A binder for this site on a nucleotidyltransferase domain-containing protein has to satisfy two kinds of chemistry at once. The mostly helical surface exposes aromatic and aliphatic side chains among glutamates, arginines and lysines, so covering its nonpolar patches also means finding partners, or leaving water, for the charges beside them.

The target sequence is: MIEQRFKLDKREKQKIRGILKEAIATIEEVEFAYIYGSFQEDCGFHDIDVAVYLSQTDDADPLKYELSLASMLERRIRFPVDVRVLSYNHAPNSFRYEVTRGEVVFSRNEELRFGFVERTWREYLDYKPVAEYILQELVDAT

The starting design, a 64-residue minibinder, is: QDQTNFFRLEILAIDATQAIRRGDEEEAERLKNLIREAIAIVEKEFAGNPDIMLWAEQVRQAIS

Structure prediction before any mutation:
Amino acid sequence: MIEQRFKLDKREKQKIRGILKEAIATIEEVEFAYIYGSFQEDCGFHDIDVAVYLSQTDDADPLKYELSLASMLERRIRFPVDVRVLSYNHAPNSFRYEVTRGEVVFSRNEELRFGFVERTWREYLDYKPVAEYILQELVDAT
Amino acid sequence: QDQTNFFRLEILAIDATQAIRRGDEEEAERLKNLIREAIAIVEKEFAGNPDIMLWAEQVRQAIS
């Protein structure tokens, strides 16, 4: 089946970001959250990709939590949402690298977020390719 | 050598990129100011590293 592709302008997307931020802020165990994937792009998107980092993680499979949170966020923003839990144990480093190049939509603990991103980037690549990517993205945006 | 301050500058640069792309002008300006402060720290700490020094200068130019 062909899934629906949504195309929204920047103002509509910014409203969605506000709703996501408010909803996630009510969830005490979420330390920070990212938006990544095609929602950030002009070409359209099928769902809104959200990644969350939790204050406590156990060894349990996060799938049930991910599905529950996705359902709650979908009810609030009225678009399909995919939720992934960021953790060193359950999220592969390549996925963590993809997410941390996205946009932070919420953070209650910036020191924890900086530490998570630093560890992810250090483990993922040697120093130079990451720095080169970051510079090129900033130059292109400005 | 511990590169935590360089990672912090890199993280701020990505955060600024994302703010600019989504059109959040207020956040973009806030982040550019934080980047300028972070560049000063990085330049003092990594003066002997030409790759980091060049990278930091290119960031400064991009947000000027």
């Amino acid at each position: 089946m062909i899934e629906q592709r949504f195309k929204l302008d920047k103002r509509e997307k910014q409203k969605i970001r506000g709703i996501l931020k408010e909803a996630i802020a009510t969830i005490e165990e979420v330390e920070f959250a990212y938006i990544y994937g095609s929602f950030q792009e002009d070409c359209g998107f099928h769902d809104i990709d959200v990644a969350v980092y939790l204050s406590q993680t156990d060894d349990a499979d996060p799938l049930k939590y991910e599905l529950s949170l996705a359902s709650m966020l979908e009810r609030r923003i009225r678009f399909p949402v995919d939720v992934r839990v960021l953790s060193y144990n359950h999220a592969p480093n390549s996925f963590r690298y993809e997410v941390t190049r996205g946009e932070v939509v919420f953070s209650r603990n910036e020191e924890l977020r900086f530490g998570f991103v630093e560890r992810t980037w250090r483990e993922y690549l040697d120093y130079k390719p990451v720095a080169e990517y970051i510079l090129q993205e900033l130059v292109d945006a400005t | 050598q511990d590169q935590t301050n360089f990672f912090r500058l890199e993280i701020l640069a990505i955060d600024a990129t994302q703010a600019i792309r989504r059109g959040d002008e207020e956040e973009a300006e806030r982040l550019k100011n934080l980047i300028r402060e972070a560049i000063a720290i990085v330049e003092k700490e990594f003066a002997g590293n030409p790759d980091i020094m060049l990278w930091a200068e290119q960031v400064r130019q991009a947000i000027s």

All structures and effects on binding described here are predictions rather than measurements, and they may be mistaken.

Residues numbered 100 and above belong to the target, and lower numbers belong to the binder unless marked otherwise. The binder's first helix runs from E118 and W121, past I134, to E103 and target Q40, while its third helix lies along L135 and L138. Each mutant is made from, and compared with, the best design so far, called the reference.

With R22Y and I63Q, predicted affinity falls below that of the starting design. R22 forms a salt bridge with E103, although it sits near the like charge of target R17. Tyrosine trades that bridge for hydrogen bonds to target Q40, while glutamine at 63 sets a polar amide against L138 in place of a hydrocarbon. Either the lost ion pair or the poorer nonpolar match could be responsible.

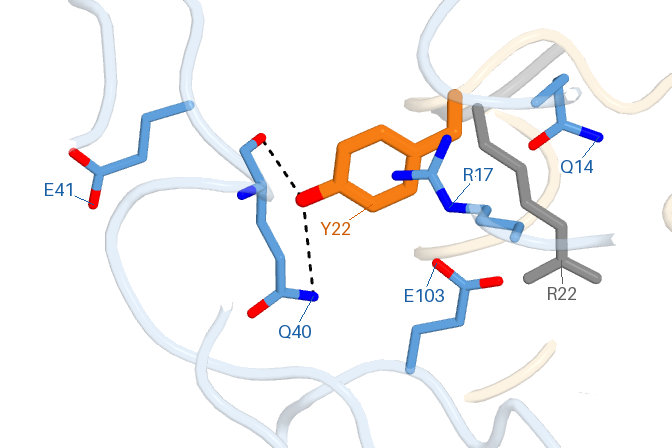
R22Y beside target R17, Q40 and E103, with the old side chain gray, the new one orange and target residues blue. Throughout, dashed lines are the polar contacts of just the one model drawn; the text goes by what most predictions agree on, which may be fewer bonds.

The I20K and W55H mutant also scores below the reference. Lysine still meets A141, but brings a charge to a nonpolar contact. Histidine keeps the tryptophan's contacts with A131 and L135, yet loses I134 and the hydrogen bond to the A131 backbone. Both mutations reduce hydrophobicity, which may explain the result.

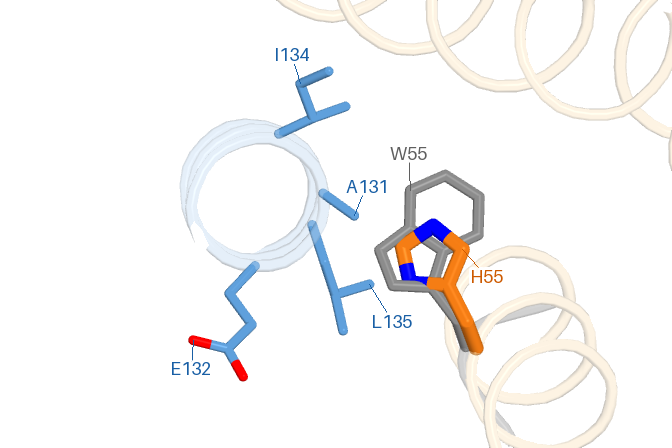
W55H with target A131, I134 and L135.

Together, Q18Y and I20V are predicted to be advantageous, and this mutant becomes the reference. Tyrosine preserves the glutamine's hydrogen bonds to target Q40 and the R101 backbone, and also rests against that same Q40. The smaller valine still reaches A141. Nearby, T17 settles against L138 and R22 is no longer close to target R17, so the benefit may be spread over this end of the helix.

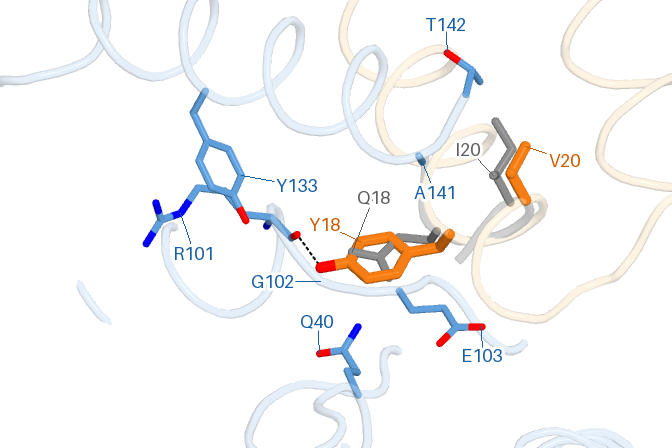
Q18Y and I20V with target Q40, R101, E103 and A141.

Predicted affinity rises again with F7Y and the reversion Y18Q. The ring at 7 stays against E118, W121 and R122, though it loses Y127, and E10 gains a hydrogen bond to the A131 backbone. Glutamine at 18 resumes its original contacts. A phenol plausibly suits a patch where an indole lies between charged side chains, but its effect is not isolated. The new reference carries Y7 and V20.

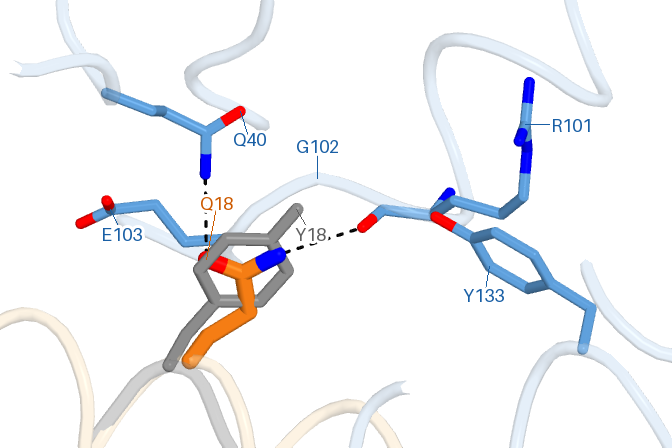
Y18Q with target Q40, R101, G102 and E103.

Combining T4K with F6Y is predicted to be severely damaging. T4 sits against E118 and hydrogen-bonds to it, whereas lysine leaves E118 and only grazes E111. Tyrosine at 6 gives up the phenylalanine's contact with Y127 and scarcely reaches A131. Y7 also parts from W121 and R122, suggesting that the beginning of the helix is no longer well seated.

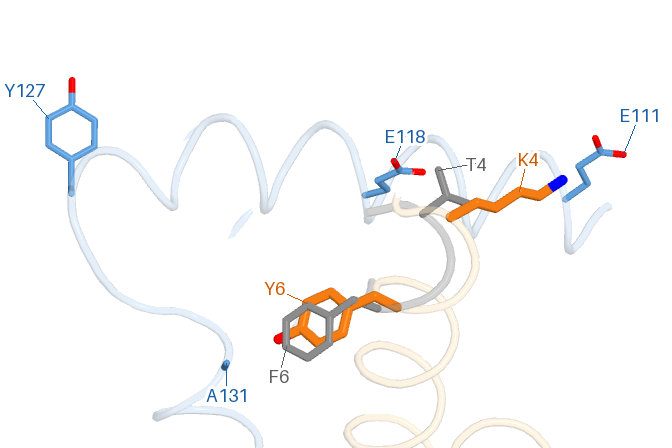
T4K and F6Y with target E111, E118, Y127 and A131.

In the third helix, I52W with A62L scores far below the reference. I52 touches Y127, but tryptophan finds no lasting partner. A62 lies against L138 with its backbone hydrogen-bonded to T142, and leucine exchanges both for V139. The R21 salt bridge to E137 and the W55 hydrogen bond disappear too, as might happen if extra bulk displaced the binder.

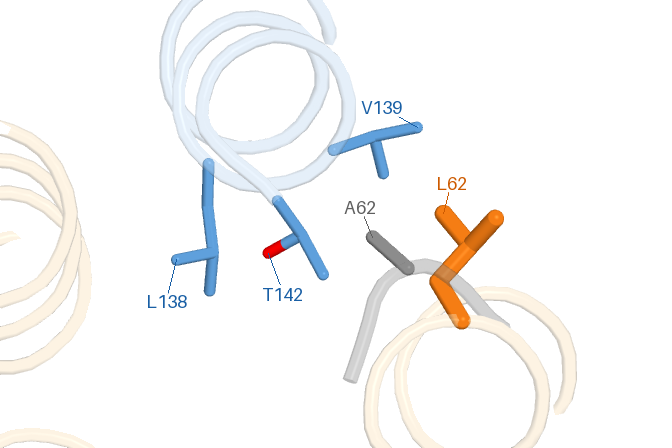
A62L with target L138, V139 and T142.

E10I and W55F are predicted to be tolerated, with no gain to change the reference. Isoleucine covers W121, A131 and I134 as glutamate does, and phenylalanine retains A131 and L135 while losing I134. Neither can hydrogen-bond to the A131 backbone. Those bonds may be worth little, or removing a carboxylate from nonpolar surroundings may offset their loss.

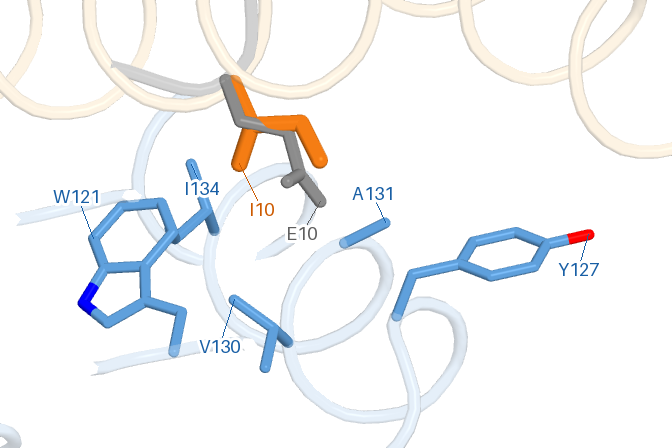
E10I with target W121, A131 and I134.

Predicted affinity falls steeply with Y7H and I14Y. Histidine keeps only E118, abandoning W121 and R122. Tyrosine at 14 gains E137 and a hydrogen bond to the R101 backbone, but surrenders the isoleucine's contact with I134. The new polar interaction apparently cannot repay the lost packing, although the cost cannot be divided between the mutations.

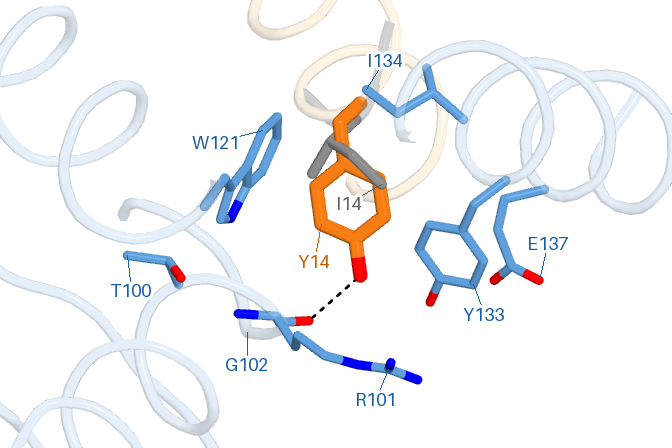
I14Y with target R101, W121, I134 and E137.

The E10V and A62N mutant scores level with the reference and is not kept. Valine contacts W121, V130 and I134 without the glutamate's hydrogen bond, another sign that position 10 accepts a hydrocarbon. Asparagine only brushes the stretch from L135 to T142, so the close contacts of A62 seem dispensable here.

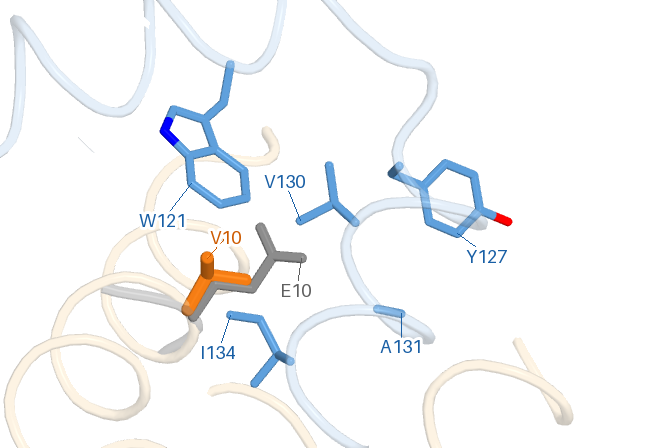
E10V with target W121, V130 and I134.

I14L with Q18T likewise leaves predicted affinity about the same, and the reference stands. Leucine holds R101 and W121 but not I134. Threonine touches only E103, apparently too short for the glutamine's hydrogen bonds to target Q40 and R101. Such bonds can contribute little overall when water is an equally good partner.

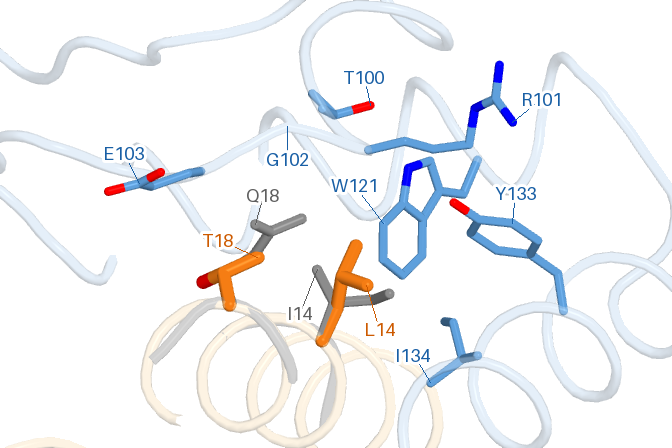
I14L and Q18T with target R101, E103, W121 and I134.

The pair Q3Y and E10M scores above the reference, and both mutations are carried forward. Tyrosine at 3 lies against Y127, which glutamine hardly reaches, and Y7 now joins it there. Methionine forgoes the hydrogen bond to the A131 backbone but spans W121, V130, A131 and I134. Its flexible, uncharged chain seems well suited to this nonpolar patch, though the new aromatic contact may matter as much.

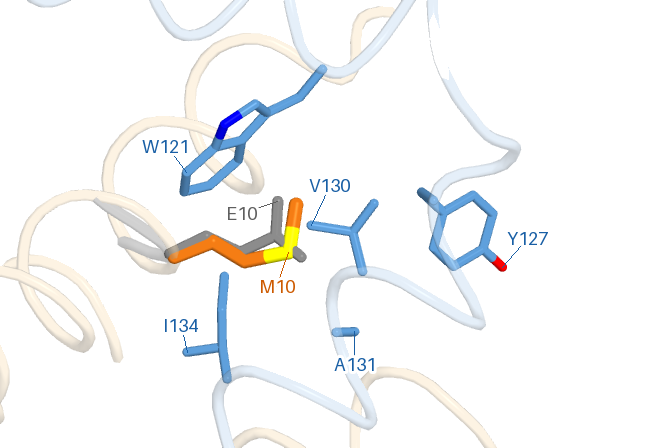
E10M with target W121, V130, A131 and I134.

Y7M and D51I together are predicted to be very damaging. Methionine keeps E118, W121 and R122 but loses Y127, and has no flat face to offer them. D51 forms a salt bridge with K128 in the reference, whereas isoleucine merely skims Y127. The missing ring, the missing charge or both could account for the drop.

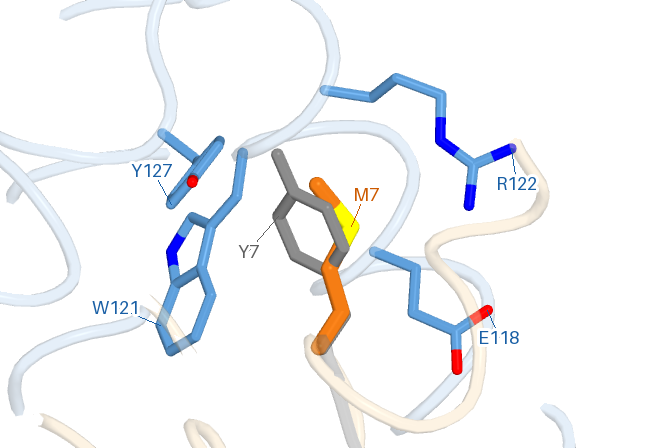
Y7M with target E118, W121, R122 and Y127.

With R8K and W55R, predicted affinity holds steady, and neither is retained. Lysine stays on F114 without the arginine's salt bridge to E111. Arginine at 55 loses the tryptophan's hydrogen bond, but lies along K128, A131 and L135 and pairs with E132. Its long chain and charged tip may compensate for the indole.

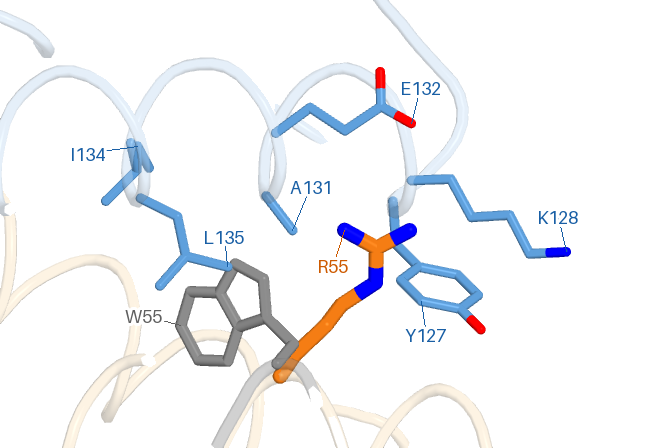
W55R with target K128, A131, E132 and L135.

L12H and V20M are predicted to be tolerated, without displacing the reference. Histidine takes over the leucine's contact with F114, and methionine extends from A141 to T142. T4 loses its hold on E118 at no evident net cost, so that lost hydrogen bond alone is unlikely to explain the earlier T4K and F6Y result.

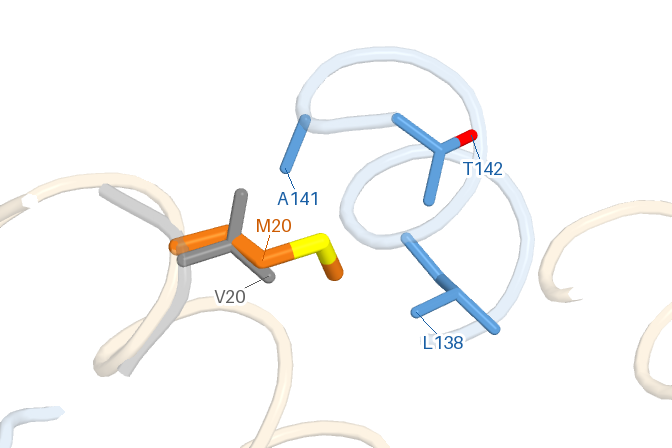
V20M with target L138, A141 and T142.

The F6Y and R22V mutant scores about the same as the reference, which stays in place. Tyrosine keeps Y127 but not A131, and valine touches target R17 while giving up the salt bridge to E103. That bridge therefore seems optional. Although the backgrounds differ, the result shifts suspicion toward T4K and I63Q in the earlier mutants involving positions 6 and 22.

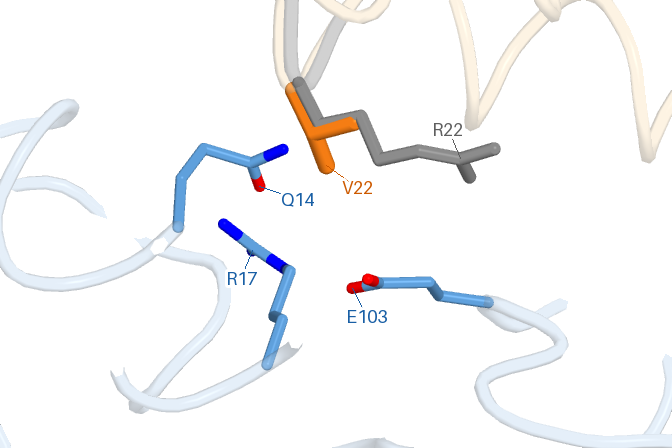
R22V with target Q14, R17 and E103.

When Y7H is paired with V20M, predicted affinity falls sharply. Methionine again touches A141 and T142, while histidine retains E118 and loses W121, R122 and Y127. Because V20M is tolerated alongside L12H in the same reference, Y7H is the likely cause. The small, polar imidazole appears unable to cover the surface that tyrosine spans.

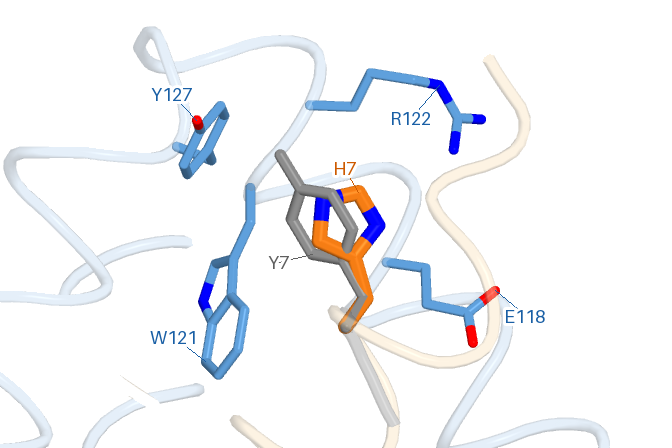
Y7H with target E118, W121, R122 and Y127.

L12Y with Q18I is predicted to be neutral and is not carried forward. Tyrosine, like leucine, rests on F114. Isoleucine stays against G102 and E103 but cannot hydrogen-bond to target Q40 or R101, supporting the view that position 18 does not need a polar tip.

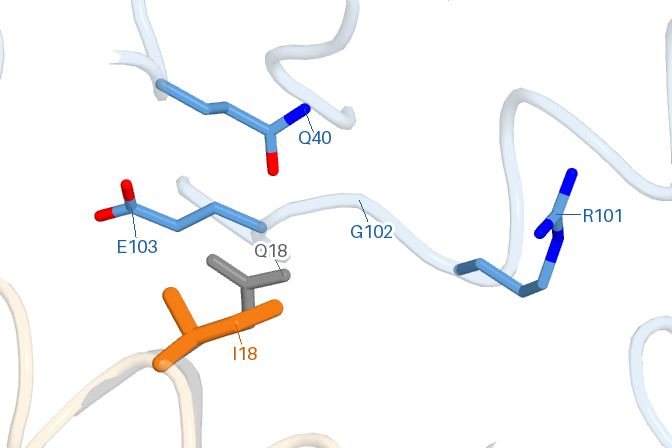
Q18I with target Q40, R101, G102 and E103.

The M10I and W55F mutant scores below the reference. Isoleucine loses the methionine's reach to V130, and phenylalanine keeps A131 and L135 without the backbone hydrogen bond. The same two residues break even against a reference containing E10, so their deficit here suggests that methionine is the better occupant of position 10, though W55F may contribute.

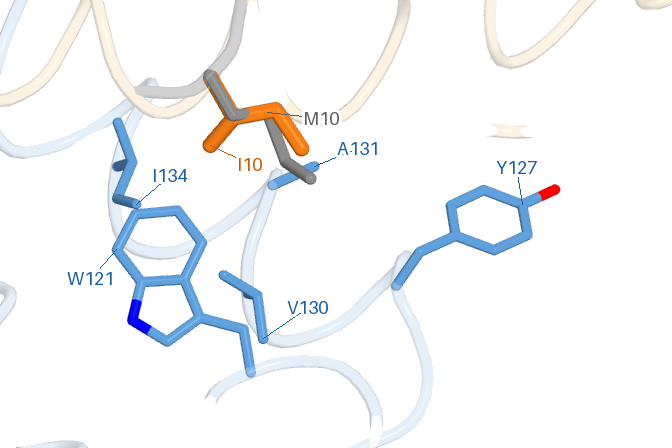
M10I with target W121, V130, A131 and I134.

R8E and Q18M leave predicted affinity essentially unchanged, and the reference remains. Glutamate retains contact with F114 but loses the salt bridge to E111, and methionine lies on G102 and E103 without the glutamine's hydrogen bonds. Tolerance even of a charge reversal suggests that the ion pair at 8 adds little.

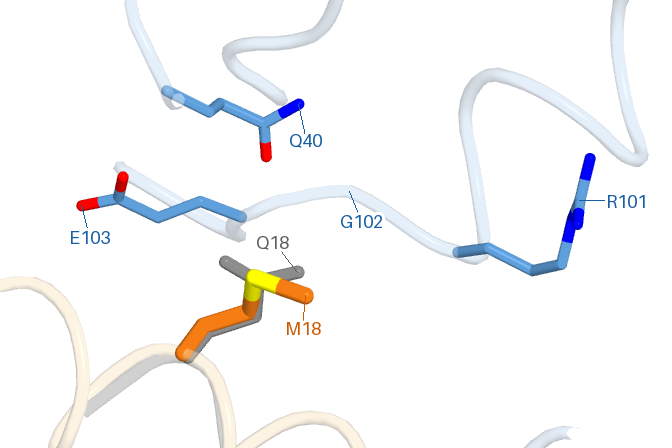
Q18M with target Q40, R101, G102 and E103.

The best design of the series carries Q3Y, F7Y, E10M and I20V. It scores far above the starting design, and its interface is predicted with confidence.

Its sequence is: QDYTNFYRLMILAIDATQAVRRGDEEEAERLKNLIREAIAIVEKEFAGNPDIMLWAEQVRQAIS

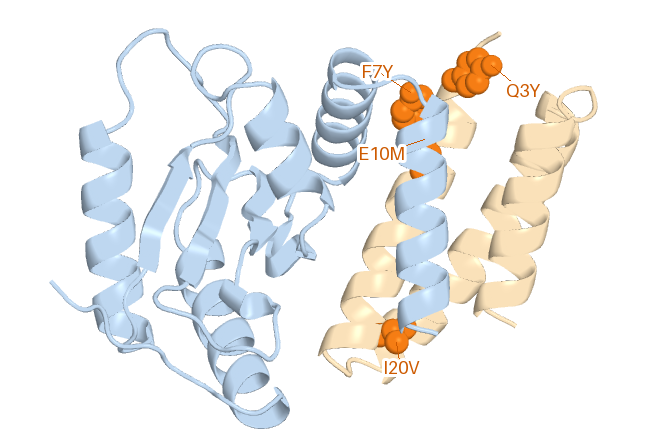
The whole final complex, with the target pale blue, the binder pale orange and side chains that differ from the start as orange spheres.

The predictions favor, above all, broad nonpolar coverage of the target around W121, Y127, V130 and I134. Position 7 does best with a six-membered aromatic ring, tyrosine in the top design, supported by another aromatic at 3 and a flexible hydrophobic chain such as methionine at 10. Aliphatic residues at 11, 14, 20, 59 and 63 extend the contact from F114 to L138 and A141. The salt bridges from D15 to R113 and from R21 to E137 persist in the best design, but like I11 and V59 these residues are never mutated, so their worth is untested.

Positions 8, 12 and 18 accept varied chemistry with little predicted change, and position 22 can do without its charge. Tryptophan is retained at 55, with arginine a tolerated alternative. The clearest thing to avoid is histidine at 7. Since the mutations come in pairs, other cautions are less certain: the predictions disfavor lysine at 4, added bulk at 52 and 62 together, loss of the ring at 7 along with the aspartate at 51, and the more polar combinations I20K with W55H and R22Y with I63Q.